# Mutating a minibinder against Ferredoxin-3

Target, Ferredoxin-3: MPTVAYTRGGAEYTPVYLMKIDEQKCIGCGRCFKVCGRDVMSLHGLTEDGQVVAPGTDEWDEVEDEIVKKVMALTGAENCIGCGACARVCPSECQTHAALS

Starting minibinder, 76 residues: GPPDPDDEIERAEYAELMQINIDLFRNGKMPAEELIDMAEGTTRKFVASFPGSDEARRMARRMLQRARDAIAEAQS

Computed backbone of the complex, before any changes:
Amino acid sequence: MPTVAYTRGGAEYTPVYLMKIDEQKCIGCGRCFKVCGRDVMSLHGLTEDGQVVAPGTDEWDEVEDEIVKKVMALTGAENCIGCGACARVCPSECQTHAALS
Amino acid sequence: GPPDPDDEIERAEYAELMQINIDLFRNGKMPAEELIDMAEGTTRKFVASFPGSDEARRMARRMLQRARDAIAEAQS
Repeated sequence: MPTVAYTRGGAEYTPVYLMKIDEQKCIGCGRCFKVCGRDVMSLHGLTEDGQVVAPGTDEWDEVEDEIVKKVMALTGAENCIGCGACARVCPSECQTHAALS
Repeated sequence: GPPDPDDEIERAEYAELMQINIDLFRNGKMPAEELIDMAEGTTRKFVASFPGSDEARRMARRMLQRARDAIAEAQS
């Protein structure tokens, strides 16, 4: 049974939550970050060895020369309201969404 | 001087993304209170991309007003 959620006004809807971002498919465009007002994902670097690192950290500074692309990382899944905006704007089909049951 | 073309592309993208949020509200996928929260978050990110820019702050206010206008239209 899918979980239903309620707005602050009490209306029901069936949310579809962002569950996963596939770093290999992600192109780092940032559209999902920009459209989402809930701080669910953030831009990271992906190294050749598969390490995902946040900008502005010591880890980033240490591996910056090894970063081969930018990717979105799912860093705040608890903030997702399940509205599907990120799916609508993602050009690379790298996102998995599901209703919670 | 003339606007940086990359800045114009970035501003146009945020306007498009705001319209996507408004369309979700209009299609019943997002309630009015959540549209405001989403719009505030999107515009906060937009303003942060252009620190110190009065133009970015003015555009952010216009984008938020578009969301508020959509809510008012739906309630009339």

The site combined hydrophobic target residues, including Val35, Ile81, Ala85 and Val89, with the basic Arg31, Lys34, Arg38 and Arg88. The binder met it mainly through its first two helices and the loop between them.

Every structure and binding outcome here was computed rather than measured. Each mutant was made from, and compared with, the current lead, meaning the best design up to that point.

## p.Asp7Leu

The predicted effect of p.Asp7Leu, in helix 1, was positive, and this mutant became the current lead. Neither side chain held a steady contact with the target. Elsewhere, binder Met38 left target Ile81 and binder Arg44 lost its salt bridge to target Asp39, so the contacts did not explain the gain.

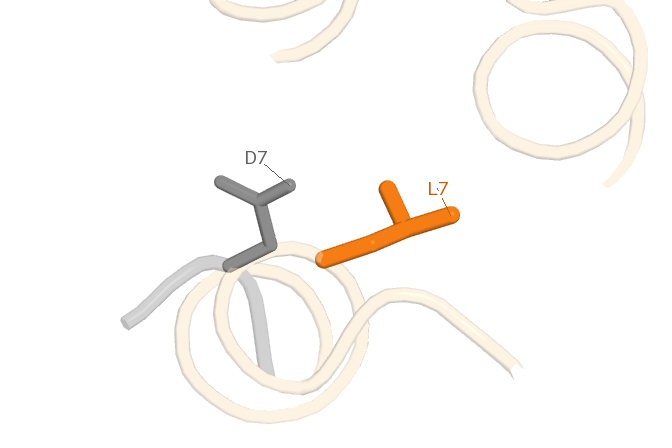
The p.Asp7Leu mutation, with the old side chain gray and the new one orange; target residues, blue in close-ups, are too distant to appear here. Only one of the repeated predictions is pictured each time, with dashes for its possible hydrogen bonds; the text goes by what most predictions agree on, which may be fewer bonds.

## p.Lys45Gln

In helix 2, p.Lys45Gln had a negative predicted effect and was dropped. Lysine had packed against target Phe33 and hydrogen-bonded to the backbone of target Phe33 and Cys36. Glutamine kept only the Phe33 contacts, and binder Thr42 also lost its hydrogen bonds to the target backbone. Lysine's long, charged side chain probably served these backbone carbonyls better.

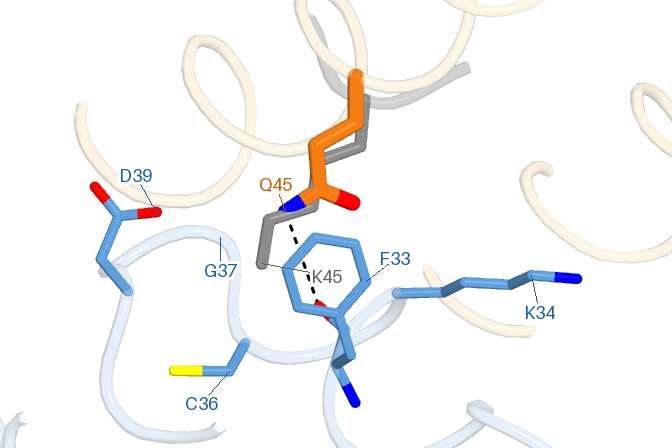
The p.Lys45Gln mutation beside target Phe33, Cys36 and Asp39.

## p.Leu24Phe

For p.Leu24Phe, in helix 1, the predicted effect was strongly negative. Leucine had rested against target Ala85 and Arg88, whereas phenylalanine reached only Arg88, and binder Ile20 lost its own contact with that arginine. The rigid ring may have been too bulky to settle here.

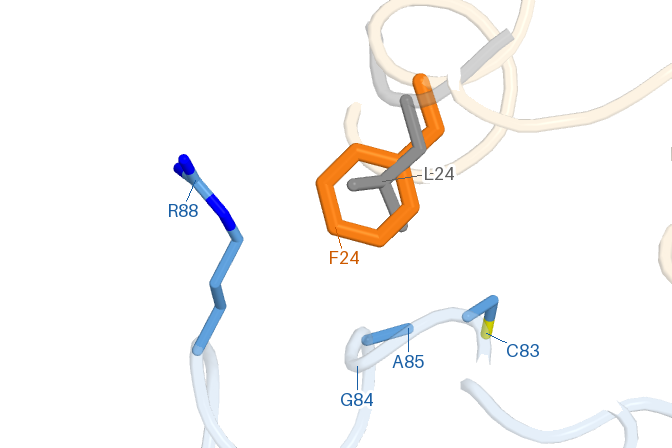
Target Cys83, Ala85 and Arg88 around p.Leu24Phe.

## p.Met30Tyr

The loop mutation p.Met30Tyr was neutral in the prediction and was not kept. Tyrosine preserved methionine's packing against target Cys83 and extended it to target Ile81, but the added contact brought no clear benefit.

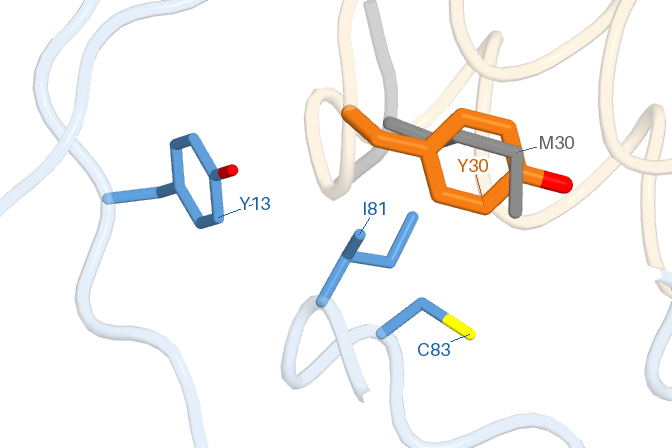
The p.Met30Tyr mutation with target Tyr13, Ile81 and Cys83.

## p.Gln75Tyr

In helix 3, p.Gln75Tyr made no appreciable predicted difference, so the current lead stood. Glutamine had no lasting target contact, and tyrosine only grazed target Arg8. The backbone of binder Lys29 gained a hydrogen bond to target Tyr13, without evident advantage.

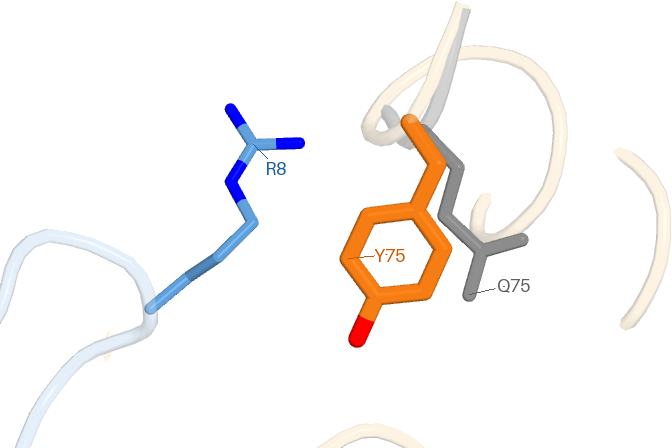
The p.Gln75Tyr mutation near target Arg8.

## p.Lys45Phe

A strongly negative predicted effect followed p.Lys45Phe. The mutant could not be placed reliably on the target, so its contacts were unknown. A phenyl ring cannot donate the hydrogen bonds that lysine made to the backbone of target Phe33 and Cys36, which offers a plausible reason consistent with the milder loss from glutamine.

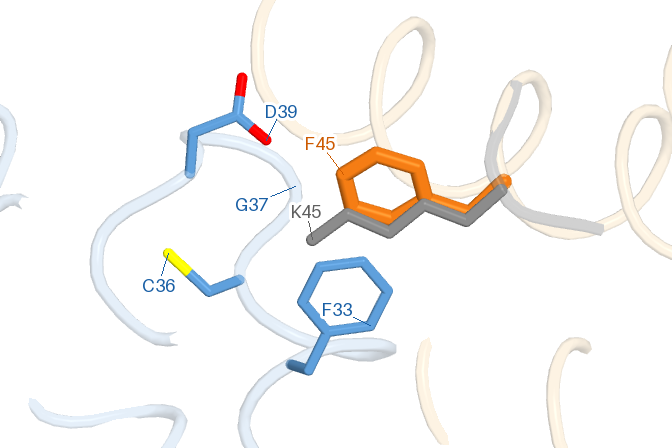
The p.Lys45Phe mutation with target Phe33, Cys36 and Asp39.

## p.Leu24Val/p.Glu34Phe

Together, p.Leu24Val/p.Glu34Phe had a positive predicted effect, and both were carried forward. Valine retained the packing against target Ala85 and Arg88 and added Cys83. In helix 2, phenylalanine gave up glutamate's salt bridge to target Arg38 but stayed against target Ile81, which binder Met38 now touched again. Better hydrophobic packing may have outweighed the lost charge pair, although neither mutation could be credited alone.

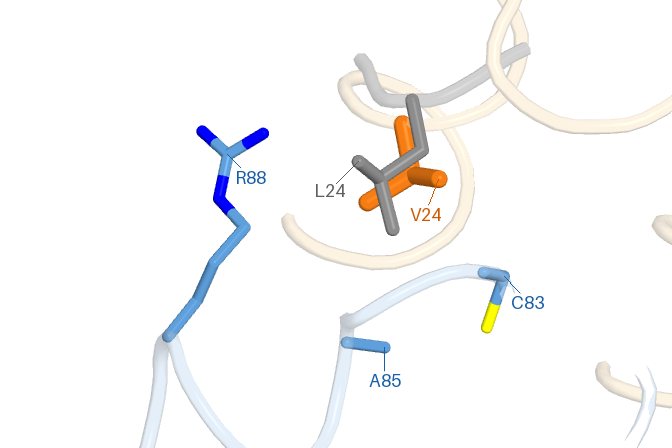
The p.Leu24Val mutation among target Cys83, Ala85 and Arg88.

## p.Ala74Glu

The predicted effect of p.Ala74Glu was negligible, and alanine stayed. This helix 3 position made no persistent target contact with either side chain, so the new charge apparently found no partner.

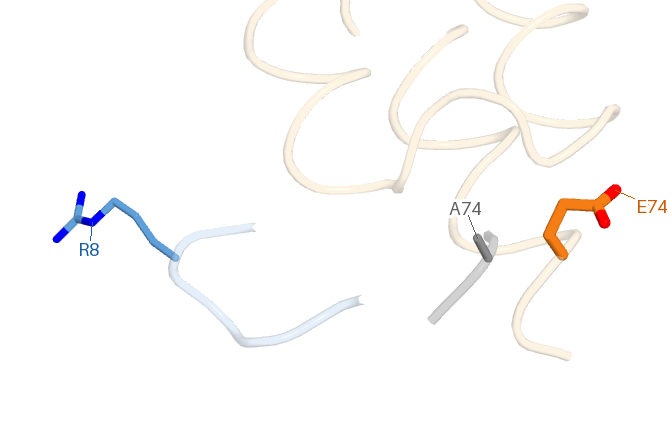
The p.Ala74Glu mutation and target Arg8.

## p.Asn27Glu

At the end of helix 1, p.Asn27Glu gave a positive predicted effect and joined the current lead. Asparagine had only brushed target Arg88, whereas glutamate formed a salt bridge with it. The extra reach and negative charge probably explained the gain, even though binder Lys29 now brought a like charge near the same arginine.

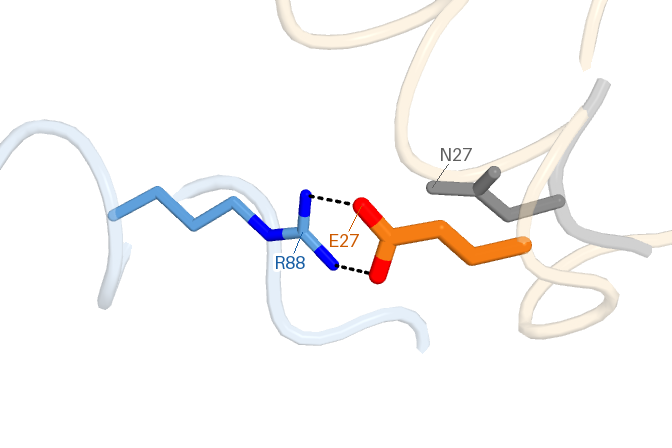
The p.Asn27Glu mutation next to target Arg88.

## p.Asn21Met/p.Gly28Tyr

The pair p.Asn21Met/p.Gly28Tyr was negative in the prediction and was set aside. In helix 1, methionine replaced asparagine's hydrogen bond to the backbone of target Val35 with simple packing. The loop tyrosine only skimmed target Tyr13, Cys83 and Arg88. Binder Phe25 gained packing against target Ile81 and Cys83, while binder Phe34 lost target Tyr13. The missing hydrogen bond may have mattered, but the two mutations were not separated.

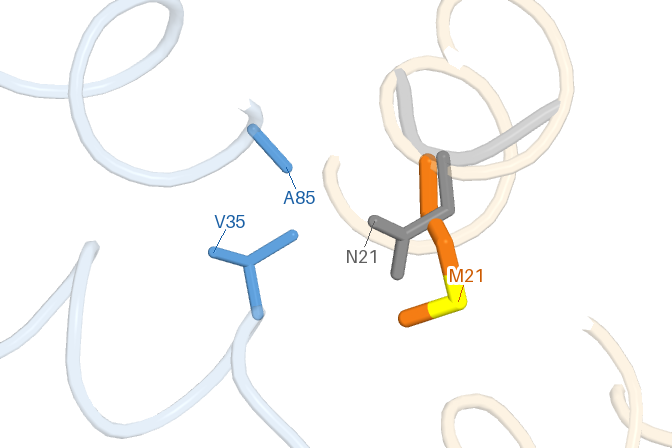
The p.Asn21Met mutation with target Val35 and Ala85.

## p.Asp4Pro

Near the binder's N-terminus, p.Asp4Pro left the prediction essentially unchanged and was not adopted. Neither loop residue engaged the target steadily. Binder Lys29 no longer sat close to target Arg88, but easing that likely repulsion gave no visible reward.

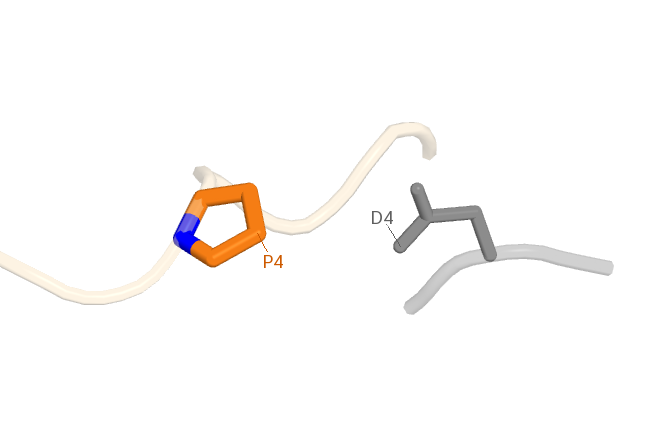
The p.Asp4Pro mutation, with the old binder overlaid on the new pose and no target residue near enough to draw.

## p.Met30Tyr in a later background

Made in the updated current lead, p.Met30Tyr had a negative predicted effect. Methionine and tyrosine both packed against target Ile81 and Cys83, so the contacts offered no explanation. Since the earlier neutral result, the binder had acquired Val24, Glu27 and Phe34, which perhaps left less room for another ring. A mutation's effect can depend on its neighbours.

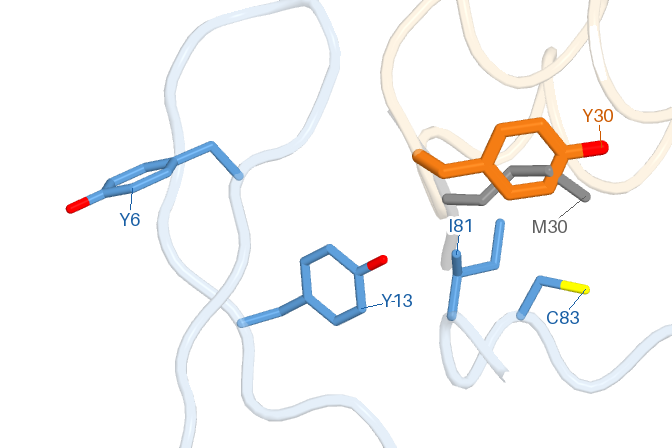
The p.Met30Tyr mutation amid target Tyr6, Tyr13, Ile81 and Cys83.

## p.Glu16Arg/p.Phe34Gln

With p.Glu16Arg/p.Phe34Gln, the predicted effect was negative. The charge reversal in helix 1 removed a salt bridge to target Arg31, and binder Glu13 lost its bridge to target Lys34. Glutamine kept target Ile81 and hydrogen-bonded to target Arg38, but lacked the ring's packing against target Thr7 and Tyr13. Either mutation, or both, could have been responsible.

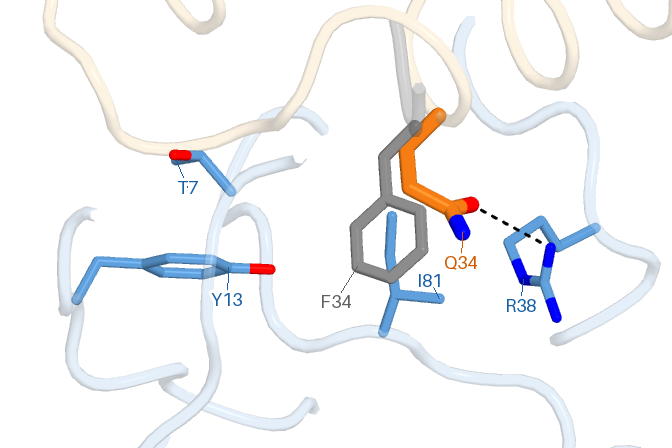
Target Thr7, Tyr13, Arg38 and Ile81 around p.Phe34Gln.

## p.Leu17His/p.Ile20Val

The helix 1 mutant p.Leu17His/p.Ile20Val was predicted to be neutral and did not replace the current lead. Histidine kept leucine's contacts with target Lys34, Val35 and Val89 and added Arg31. Valine kept target Arg88 and Val89 and added Val35 and Ala85. Binder Tyr14 and Thr42 both lost contacts with target Lys34, so gains and losses may have cancelled.

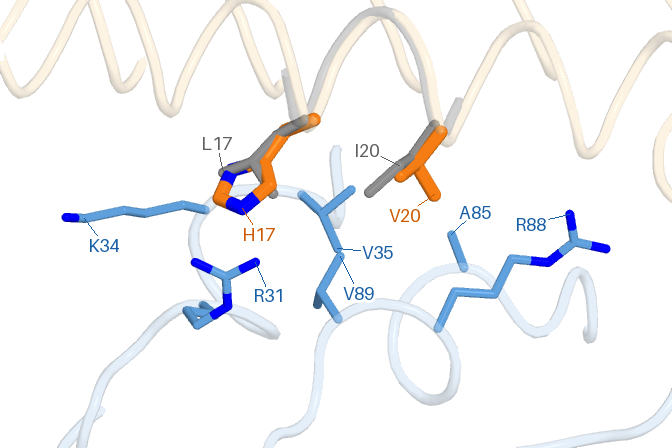
The p.Leu17His/p.Ile20Val mutations with target Arg31, Lys34, Val35, Ala85, Arg88 and Val89.

## p.Glu10Tyr

No clear predicted change came from p.Glu10Tyr, in helix 1, and glutamate was retained. Tyrosine exchanged a salt bridge with target Lys34 for packing against it, while binder Tyr14 lost its contact there. This particular charge pair therefore seemed replaceable.

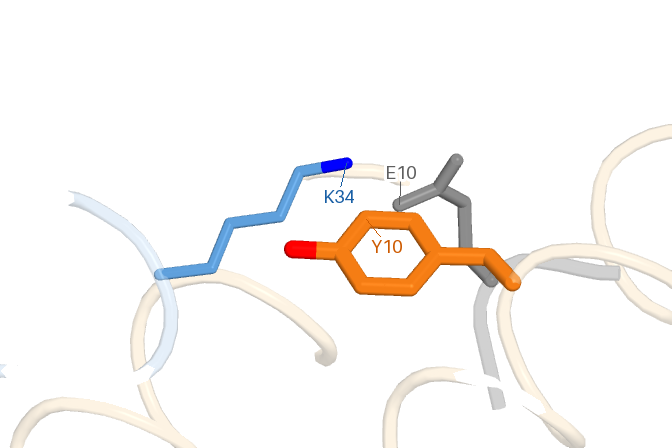
The p.Glu10Tyr mutation beside target Lys34.

## p.Ile20Thr

The predicted effect of p.Ile20Thr was neutral, leaving the current lead in place. Threonine maintained the packing against target Arg88 and Val89 and also reached Val35. Like isoleucine and valine, it is beta-branched, so shape may have mattered more here than strict hydrophobicity.

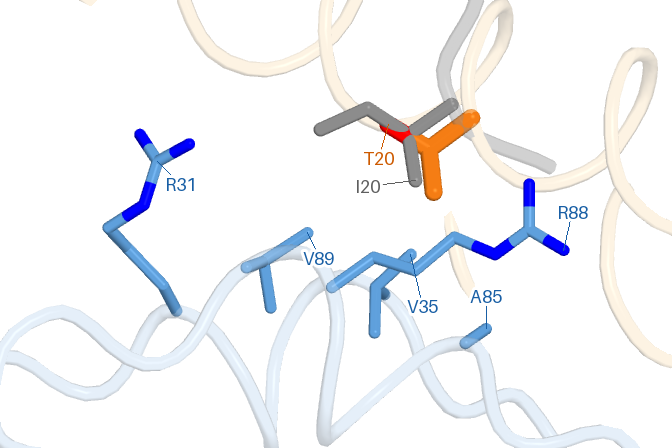
The p.Ile20Thr mutation near target Val35, Arg88 and Val89.

## p.Glu13Asp/p.Phe34Thr

Combining p.Glu13Asp/p.Phe34Thr produced a large negative predicted effect. The shorter acid in helix 1 still paired with target Arg31 but lost target Lys34, as did binder Glu10 and Tyr14. Threonine kept target Ile81 but missed Thr7 and Tyr13. New salt bridges from binder Asp4 and Asp6 to target Lys70 did not compensate. Shortening both side chains probably loosened two separate parts of the interface.

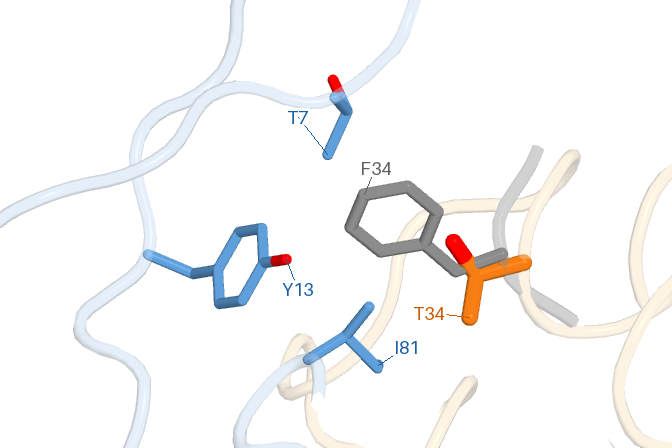
The p.Phe34Thr mutation with target Thr7, Tyr13 and Ile81.

## p.Val24Asp/p.Met38Ile

For p.Val24Asp/p.Met38Ile, the prediction was sharply negative. Aspartate formed a salt bridge with target Arg88 but lost target Cys83 and Ala85. In helix 2, methionine had lain against target Cys36, Arg38 and Ile81, whereas isoleucine met Val35 and Cys83 instead. Binder Asn21 also lost its hydrogen bond to the target backbone. A charge in a nonpolar patch and a branched replacement for flexible methionine could each have disturbed the fit.

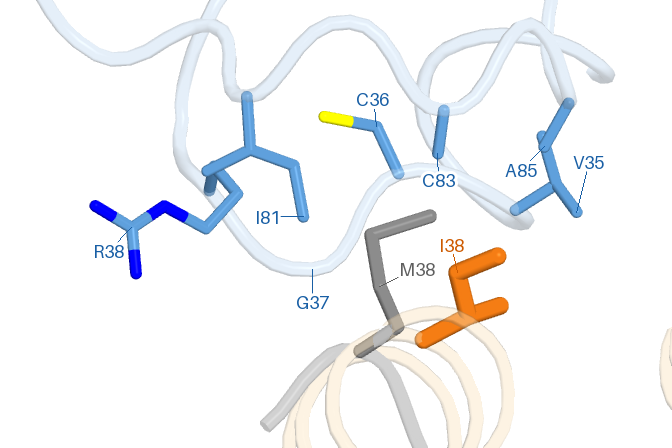
The p.Met38Ile mutation among target Val35, Cys36, Arg38, Ile81 and Cys83.

## The final design

The best design carried p.Asp7Leu/p.Leu24Val/p.Asn27Glu/p.Glu34Phe. Relative to the start, the predicted effect was strongly positive, and the interface was modelled with confidence.

Final sequence: GPPDPDLEIERAEYAELMQINIDVFREGKMPAEFLIDMAEGTTRKFVASFPGSDEARRMARRMLQRARDAIAEAQS

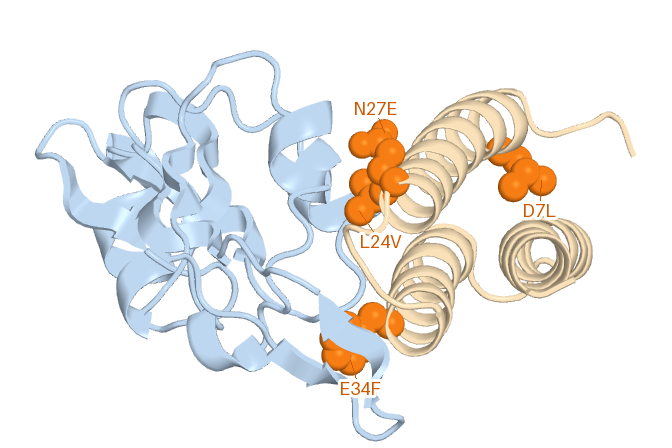
The whole final complex, with the target pale blue, the binder pale orange and the side chains that differ from the start as orange spheres.

## What this target wants from a binder

The predictions favored acidic side chains along helix 1, facing the target's basic residues. Binder Glu13 paired with target Arg31 and Lys34, binder Glu16 with target Arg31, and binder Glu27 with target Arg88. Of these, only Glu27 had its benefit shown by a single mutation.

They also favored closely fitted hydrophobic packing. The preferred combination was a compact valine at binder position 24, an aromatic ring at 34 against target Thr7, Tyr13 and Ile81, and flexible methionines at 30 and 38. Binder Asn21, Thr42 and Lys45 supplied hydrogen bonds to the target backbone, with the clearest evidence for keeping Lys45. Binder positions 10, 17 and 20 tolerated the replacements tried, mutations at 4, 74 and 75 made little difference, and the benefit of Leu7 remained unexplained.

On the binder, the predictions argued against replacing Lys45, placing phenylalanine at 24, or adding tyrosine at 30 in the final background. Paired mutations suggested, less directly, avoiding a shorter acid at 13, a positive charge at 16, loss of the hydrogen bond at 21, an acid at 24, a smaller polar residue at 34 and a branched side chain at 38.